Designing a nanobody against a HAD hydrolase

A methionine, its side chain long, flexible and greasy, marks the site on our target, a family IA HAD hydrolase (variant 3) from Pseudoramibacter alactolyticus. It sits in a helix, and the site also takes in a hydrophobic strand and an acidic loop. All structures and outcomes here are computed predictions, and none comes from a binding experiment.

Target sequence: MCTKRRFGRIFSPYYEALGHLPLKPGAAEILSFLKQRNVKIALATSTRAALAQRELADAGIDGYFDIVVGGDMIARSKPAPDIFLSAAKAVQLPPSGCYIIEDSYNGIRAAASANARPIMVPDQVAPDGEMENLAEQILPNLFETRAYLEKQI

Starting nanobody: QVQLVETGGGLVQAGGSLRLSCAASGRTSIFLTMAWFRQAPGTEREFVALISYDGDTYYADSVKGRFVISRDNDKNMAYLQMNSLKSEDTAIYYCGAVKIAWNESLLRAENWVYWGQGTQVTVSS

This is the structural model for those sequences.
């Protein structure tokens, strides 16, 4: 349940009922912005990597992503840093040069443990003092996240 | 969007050689793993060889020592040098690509997303 946290639930089981794979508000805008800035974009998901890549292709958004890392490719799940270390290695960047956008406590713990730059975008769980300590920023949505990154990149 | 185009297939006598090429085009810039699969009539696609972006390779036992996979990342190309060809190498050869780092699940064809149209290789006795 805390396992599909990169880029704000691009894949949600609730979207099957709608007949589409709608993105969270601001997702298309932040992905487009990052692509325009030639920023490498990874999907890190607890599901199988092949399934996730197929779902991105079916949704027509696979072109934004440079790599996909699935839970089947790592030894330890969040809060261990394994998935984010794998993603950073695949794009040939140090984790300290990577922003990680997450909505879960375990996702933020994993990002901090990887020595990356965690940005928390809460969805269903409000941030606490631990999250305020671990996250570089806590932002209310992906529009504000895009605005923040515009100033940093 | 993404297009993979194989070339270099044809008819060759047993013991001969062919070099297959796969050009990847479209707006997608990088494929972490590229591979060759093959399919003979009445069979499923079977794994032949793969290559990671950093040059690591893996081969099916049936082609080890005879086939060499390579890639040119700047041109977004993959190649399969096929030597000492046997009649059992006769098949349609498909180039595959994914944005997934090499792992054992990629030995199965159902885990590949982008495919070429295939190129026929026929090895006569």
């Amino acid at each position: 349940m805390c396992t599909k946290r990169r880029f704000g639930r691009i894949f949600s089981p609730y979207y099957e009922a709608l007949g589409h794979l709608p993105l969270k508000p601001g997702a298309a805008e932040i992905l487009s912005f990052l692509k325009q800035r030639n920023v490498k974009i990874a999907l890190a998901t607890s599901t199988r990597a092949a399934l996730a890549q197929r779902e991105l292709a079916d949704a027509g958004i696979d072109g934004y992503f440079d790599i996909v890392v699935g839970g089947d490719m790592i030894a330890r799940s969040k809060p261990a840093p394994d998935i984010f270390l794998s993603a950073a290695k695949a794009v040939q960047l140090p984790p300290s040069g990577c922003y990680i956008i997450e909505d879960s406590y375990n996702g933020i713990r994993a990002a901090a443990s990887a020595n990356a730059r965690p940005i928390m975008v809460p969805d269903q769980v409000a941030p606490d003092g631990e999250m305020e300590n671990l996250a570089e920023q806590i932002l209310p949505n992906l529009f504000e996240t895009r605005a923040y990154l515009e100033k940093q990149i | 969007q993404v297009q993979l185009v194989e070339t270099g297939g044809g008819l060759v006598q047993a013991g001969g050689s062919l070099r297959l090429s796969c050009a990847a085009s479209g707006r997608t810039s990088i494929f972490l793993t590229m591979a060759w699969f093959r399919q003979a009539p009445g069979t499923e696609r079977e794994f032949v060889a793969l290559i990671s972006y950093d040059g690591d390779t893996y081969y099916a036992d049936s082609v080890k020592g005879r086939f060499v996979i390579s890639r040119d990342n700047d041109k977004n190309m993959a190649y399969l040098q096929m030597n000492s060809l046997k009649s059992e190498d006769t098949a349609i050869y498909y180039c595959g690509a994914v944005k997934i780092a090499w792992n054992e699940s990629l030995l199965r064809a159902e885990n590949w997303v982008y495919w070429g149209q295939g190129t026929q290789v026929t090895v006569s006795s």

Numbering is sequential along each chain, with no antibody scheme applied. In the starting model, the binder's CDR3 loop makes most of the contacts, reaching that methionine, the target's Met73, and the strand at Val68. Every edit is to the binder, and each variant is compared with the parent sequence, the best design up to that point.

1. Q: What happens with I100A+A101S, at neighbouring positions in CDR3? A: The variant scores far below the parent sequence. Ile100 rests against the target's Ala49, Ala50, Gln53 and Met73, while Ala101 only grazes Met73. After the edits, no reliable binding arrangement is predicted. Shrinking the isoleucine probably removes useful hydrophobic contact, though the serine may share the blame.

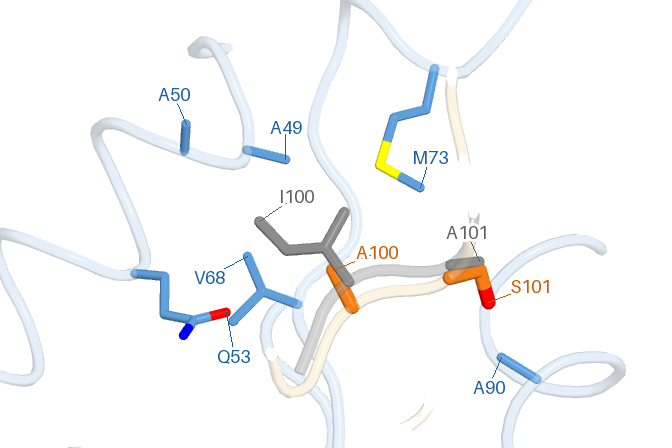
I100A+A101S laid onto the parent's pose near target Ala49, Ala50, Gln53 and Met73, with old side chains gray, new ones orange and target residues blue. These views use one predicted model apiece and draw its polar contacts as dashes; the text counts only contacts that most of the models share.

2. Q: How does I100D fare on its own? A: It falls far below the parent sequence, and the model cannot place the binder with confidence. Aspartate brings a charge to where isoleucine meets the target's alanines and Met73. Those residues offer no compensation for stripping water from a carboxylate, which likely explains the loss.

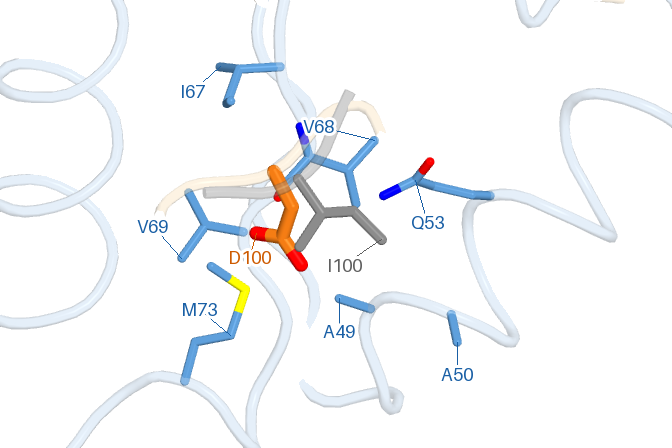
I100D with target Ala49, Ala50, Gln53, Met73 and the strand from Ile67 to Val69.

3. Q: And two aromatic rings, with I100W+A101Y? A: This pair scores far below the parent sequence. The isoleucine's fit beside target Met73 gives way to an uncertain pose. The rings may be too bulky for the space, but we cannot tell whether one or both are responsible.

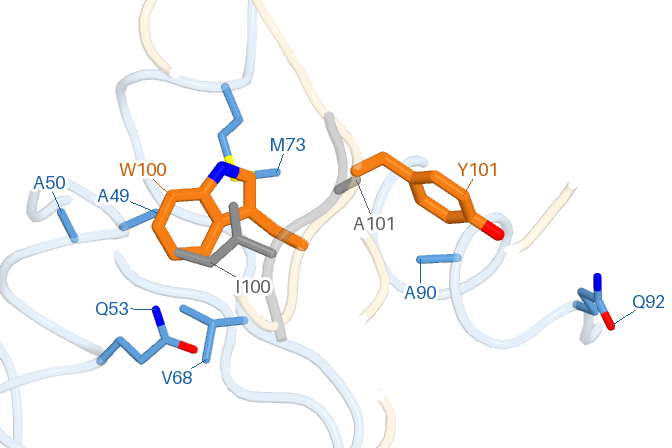
I100W+A101Y near target Ala49, Ala50, Gln53, Met73 and Ala90.

4. Q: What about I100V+V113I, which shortens one CDR3 side chain by a carbon and lengthens another? A: The score is far below that of the parent sequence. There, Ile100 and Val113 both lean on target Gln53, whereas the variant has no dependable pose. Even conservative edits can matter, perhaps because these branched side chains need a close fit.

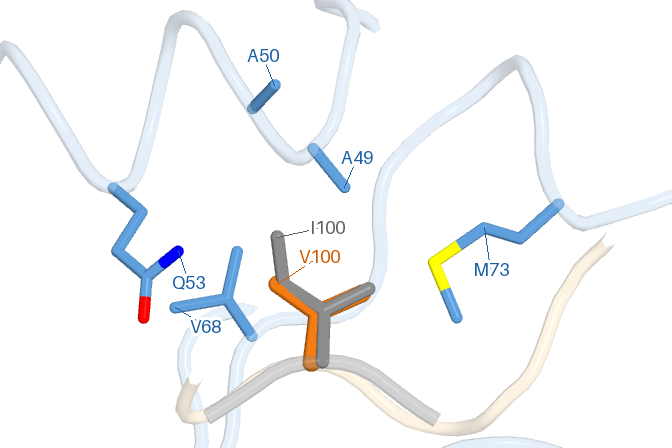
I100V beside target Ala49, Ala50, Gln53, Val68 and Met73.

5. Q: What comes of V98T+A101P+N103F, all in CDR3? A: The variant scores far above the parent sequence and takes its place. Ala101 and Asn103 only brush target Met73. Pro101, in contrast, nestles against the target's Ile67, Val69, Met73 and Ala90, and Phe103 covers Ala49, Asp72 and Met73. Binder Ile100 also gains contact with target Val68, while Thr98, like the valine before it, just skims Gln53. Fuller coverage of the hydrophobic patch is a plausible cause, and proline may stiffen the loop, but no single edit can take the credit.

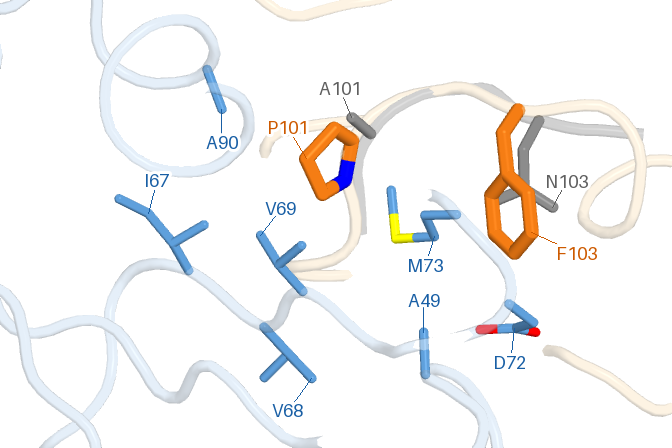
A101P and N103F among target Ala49, Ile67, Val69, Asp72, Met73 and Ala90.

6. Q: How does F103L, from an aromatic to an aliphatic side chain, compare? A: It lands far below the parent sequence. Phenylalanine reaches target Ala49, Asp72 and Met73, but leucine holds no lasting contact. Binder Ile100 also loses target Val68, and Pro101 loses Val69. Hydrophobicity alone seems insufficient here, and the ring's reach and flat face may help seat its neighbours.

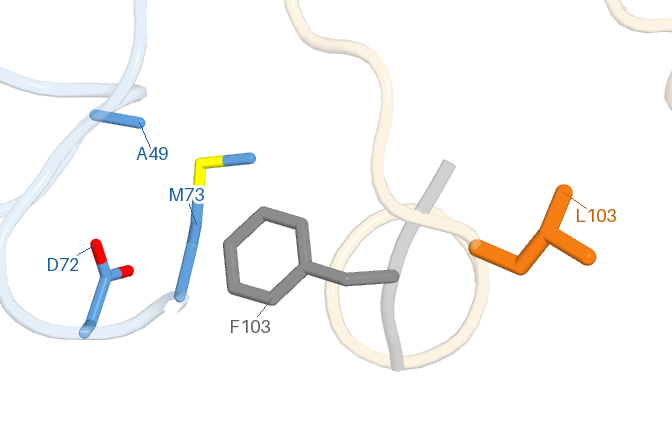
F103L with target Ala49, Asp72 and Met73.

7. Q: Where does I100T+F103M+Y114Q, spread along CDR3, leave us? A: Far below the parent sequence, with no trustworthy pose. The edits replace the isoleucine and phenylalanine that contact target Met73, along with a tyrosine that touches Ala57 and hydrogen-bonds to Asp62. Added polarity at position 100 or the loss of either ring could be responsible.

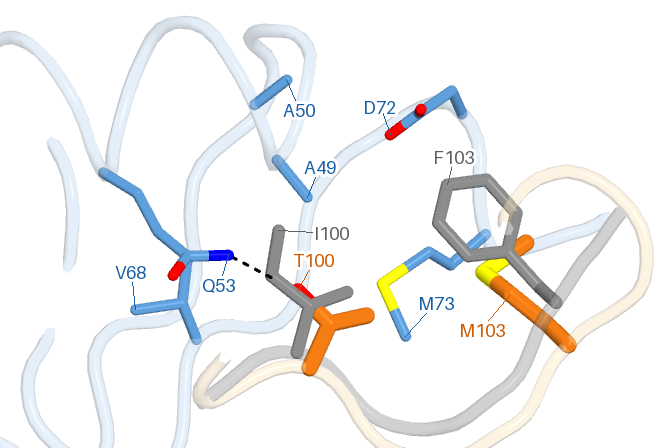
I100T and F103M near target Ala49, Ala50, Gln53, Asp72 and Met73.

8. Q: What follows from I30S+V113L, one edit in CDR1 and one in CDR3? A: This variant scores above the parent sequence, and both edits are carried forward. Ile30 has only a glancing contact with target Asp66, and Ser30 has no stable one. Leu113 lies against target Gln53 and Arg54, as valine does. Elsewhere, binder Arg27 gains a salt bridge to target Asp62, and Lys99 settles against Phe65. The benefit may therefore be indirect, and we cannot assign it to either edit.

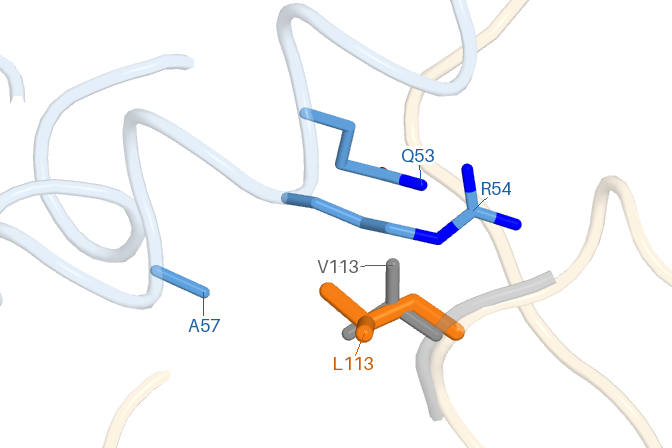
V113L alongside target Gln53, Arg54 and Ala57.

9. Q: What does Y114I do at the end of CDR3? A: It drops the design far below the parent sequence. Tyrosine rests on target Gln53 and hydrogen-bonds to Asp62, while isoleucine makes no consistent contact. Being shorter and lacking a hydroxyl, it presumably cannot serve this polar part of the site.

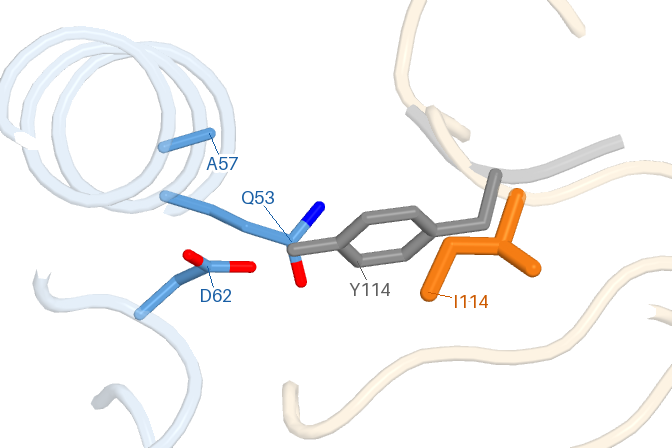
Y114I near target Gln53, Ala57 and Asp62.

10. Q: What is the effect of E110Q, which removes a negative charge from CDR3? A: The variant scores about level with the parent sequence, which stays in place. Glutamate and glutamine alike make only marginal contact with target Arg54. An opposite charge nearby apparently adds little when the side chains hardly meet.

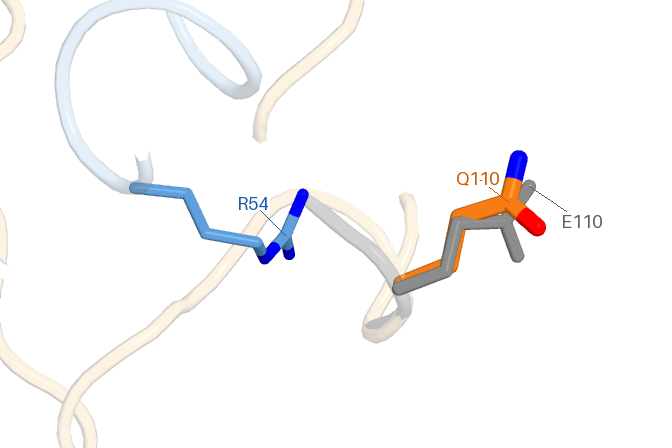
E110Q beside target Arg54.

11. Q: How about R27G+L32P in CDR1, together with F103P in CDR3? A: The combination scores far below the parent sequence. Gly27 loses arginine's salt bridge to target Asp62, and Pro103 loses phenylalanine's hold on Asp72 and Met73, although Pro32 keeps leucine's contact with Ile67. Binder Leu113 also parts from target Arg54. New contacts from binder Thr28, Ser29 and Tyr53 to target Lys35, Asp66 and Gln92, respectively, do not make up the difference. Losing the ring is a likely contributor, given F103L.

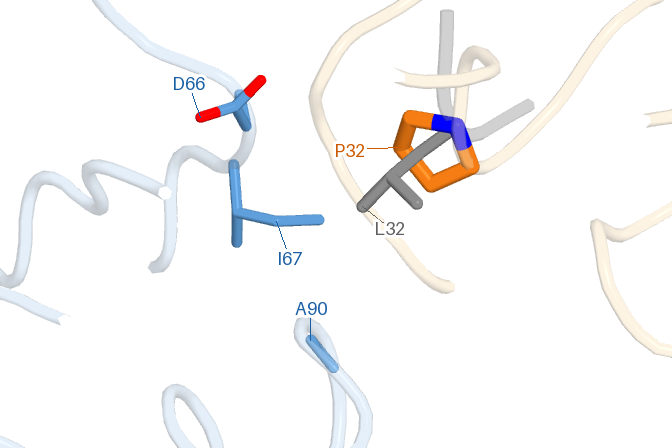
L32P with target Asp66, Ile67 and Ala90.

12. Q: What do we get from R27N+P101L, in CDR1 and CDR3? A: A score far below the parent sequence, and no convincing placement of the binder. Asparagine lacks the charge for Arg27's salt bridge to target Asp62. Leucine replaces the compact proline ring tucked against target Ile67, Val69, Met73 and Ala90, and may alter the loop's shape. Either edit could contribute.

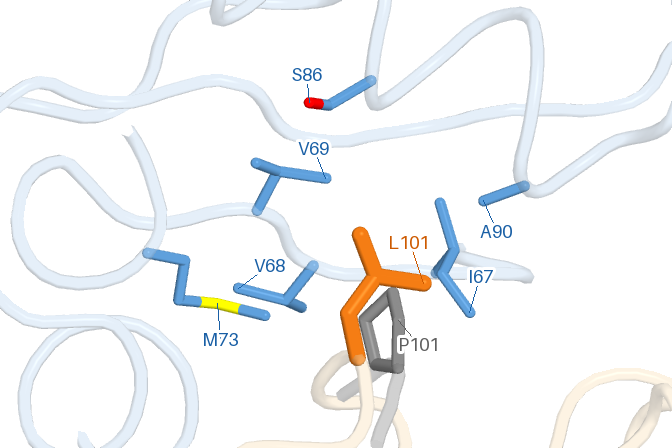
P101L among target Ile67, Val68, Val69, Met73, Ser86 and Ala90.

13. Q: How does a positive charge fare, with Y114K? A: It scores below the parent sequence. Lysine could in principle pair with target Asp62, yet it keeps no contact, so tyrosine's interactions with Gln53 and Asp62 are lost. CDR1 changes partners too: Ser29 and Phe31 engage target Asp66 and Lys40, while Arg27 and Leu32 release Asp62 and Ile67. Together with Y114I, this suggests that tyrosine's ring and well-placed hydroxyl are hard to replace.

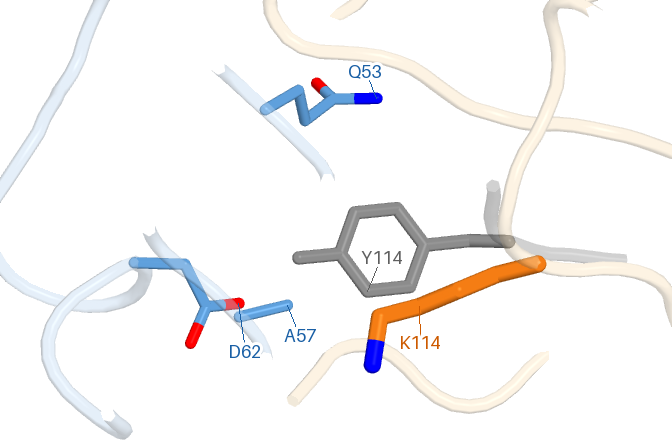
Y114K near target Gln53, Ala57 and Asp62.

14. Q: What about S29T, which adds a methyl group in CDR1? A: The variant scores above the parent sequence and replaces it. Neither serine nor threonine makes lasting contact with the target, but the surroundings change. Binder Thr28 now hydrogen-bonds to the backbone of target Gly63 and rests on Phe65, and the backbone of binder Gln1 bonds to Asp62. Arg27 gives up its salt bridge, and Leu32 leaves target Ile67. The branched threonine may favor a different CDR1 shape, though its own contacts do not explain the gain.

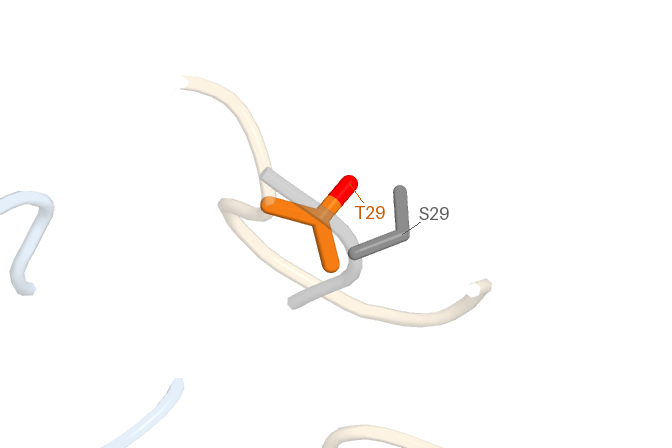
S29T, with the old binder laid onto the new pose and no target residue close enough to be drawn.

15. Q: What results from P101M+F103T in CDR3? A: These edits put the variant far below the parent sequence. Met101 keeps target Val69, Met73 and Ala90, loses Ile67, and adds Ser86 and a backbone hydrogen bond to Val68. Thr103 retains Met73 but not Asp72, and binder Leu113 slips off target Arg54. The new contacts apparently cannot offset the loss of proline's rigidity, phenylalanine's broad face, or both.

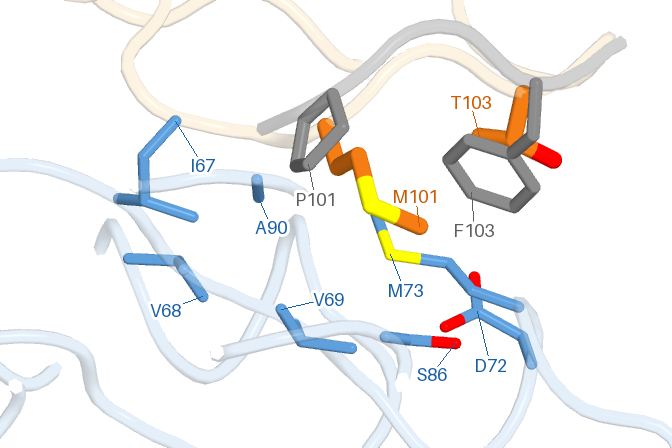
P101M+F103T with target Ile67, Val68, Val69, Asp72, Met73, Ser86 and Ala90.

16. Q: And K99D+P101V, which includes a charge reversal in CDR3? A: Its score sits far below the parent sequence, and the pose becomes uncertain. Lys99 hydrogen-bonds to the backbone of target Asp62 and Phe65 and lies along Asp66, while its own backbone bonds to Gln53 and Val68. Aspartate is short, cannot donate those side-chain bonds, and is probably repelled by the acidic loop. Valine also replaces proline at the hydrophobic patch, so the cause may be shared.

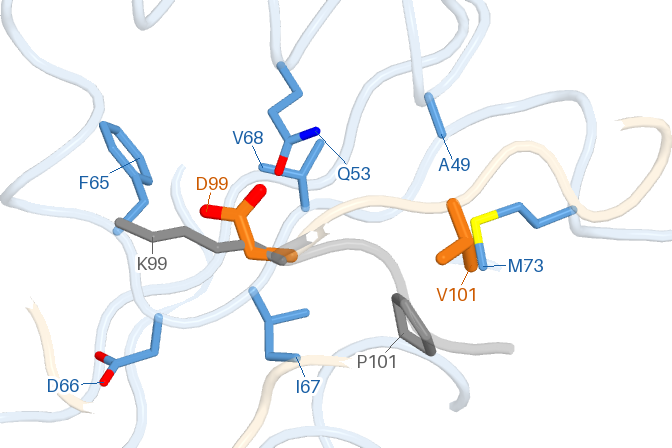
K99D+P101V laid onto the parent's pose near target Gln53, Phe65, Asp66, Ile67, Val68 and Met73.

17. Q: How does T28L+I100V, in CDR1 and CDR3, turn out? A: It scores below the parent sequence. Leu28 lacks threonine's hydroxyl and loses the bond to target Gly63, as well as contact with Phe65 and Asp66. Val100 keeps target Ala49 and Met73 but no longer reaches Ala50 or Gln53. Binder Gln1 loses its bond to target Asp62, while Arg27 regains its salt bridge there and Phe103 touches Ala49. Both edits thin the interface, so either may account for the decline.

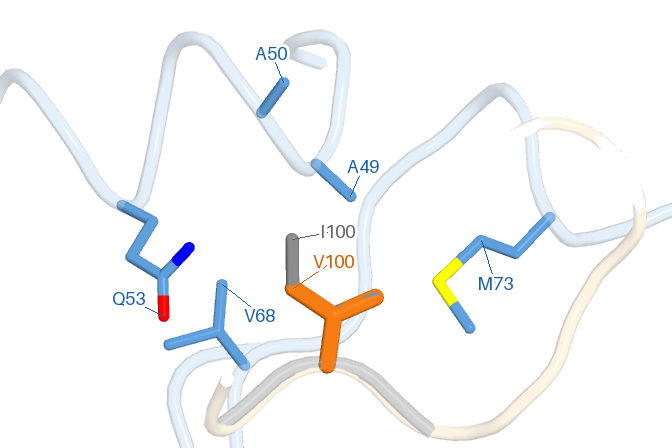
I100V with target Ala49, Ala50, Gln53, Val68 and Met73.

The best design overall is variant 14, which carries S29T+I30S+V98T+A101P+N103F+V113L. It scores far above the starting nanobody, and its interface is predicted with confidence.

Final nanobody: QVQLVETGGGLVQAGGSLRLSCAASGRTTSFLTMAWFRQAPGTEREFVALISYDGDTYYADSVKGRFVISRDNDKNMAYLQMNSLKSEDTAIYYCGATKIPWFESLLRAENWLYWGQGTQVTVSS

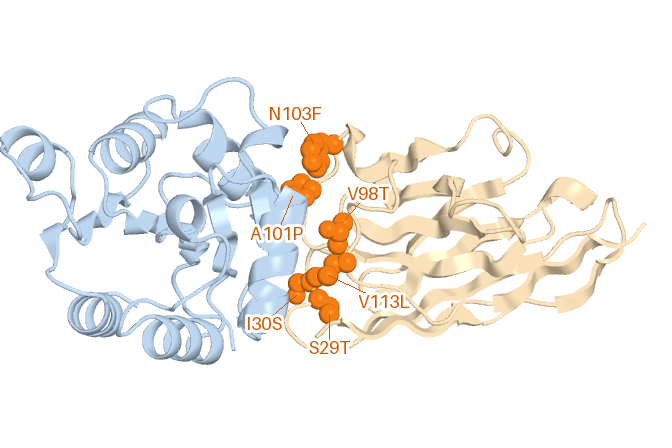
The whole final complex, with the target pale blue, the binder pale orange and side chains that differ from the start as orange spheres.

So what does this target want? The predictions favor a closely fitted hydrophobic cluster around its Met73: isoleucine at binder position 100, a compact proline at 101 and an aromatic phenylalanine at 103. Single edits support Ile100 and Phe103, while the case for Pro101 rests on combined edits.

At the target's acidic loop, the models favor well-placed hydrogen-bond donors: binder Lys99 for the backbone of Asp62 and Phe65, Tyr114 for Asp62, and Thr28 for the backbone of Gly63. Of these, only Tyr114 is tested alone. Binder Leu113 adds contact along target Gln53 and Arg54, and Phe31 sits against target residues including Ile67 and Val91. Threonine at binder position 29 seems to help indirectly, the charge at 110 matters little, and the Arg27 salt bridge appears dispensable.

The predictions argue against a charged, smaller or much bulkier side chain at binder position 100, an acid at 99, and giving up the ring at 101, 103 or 114.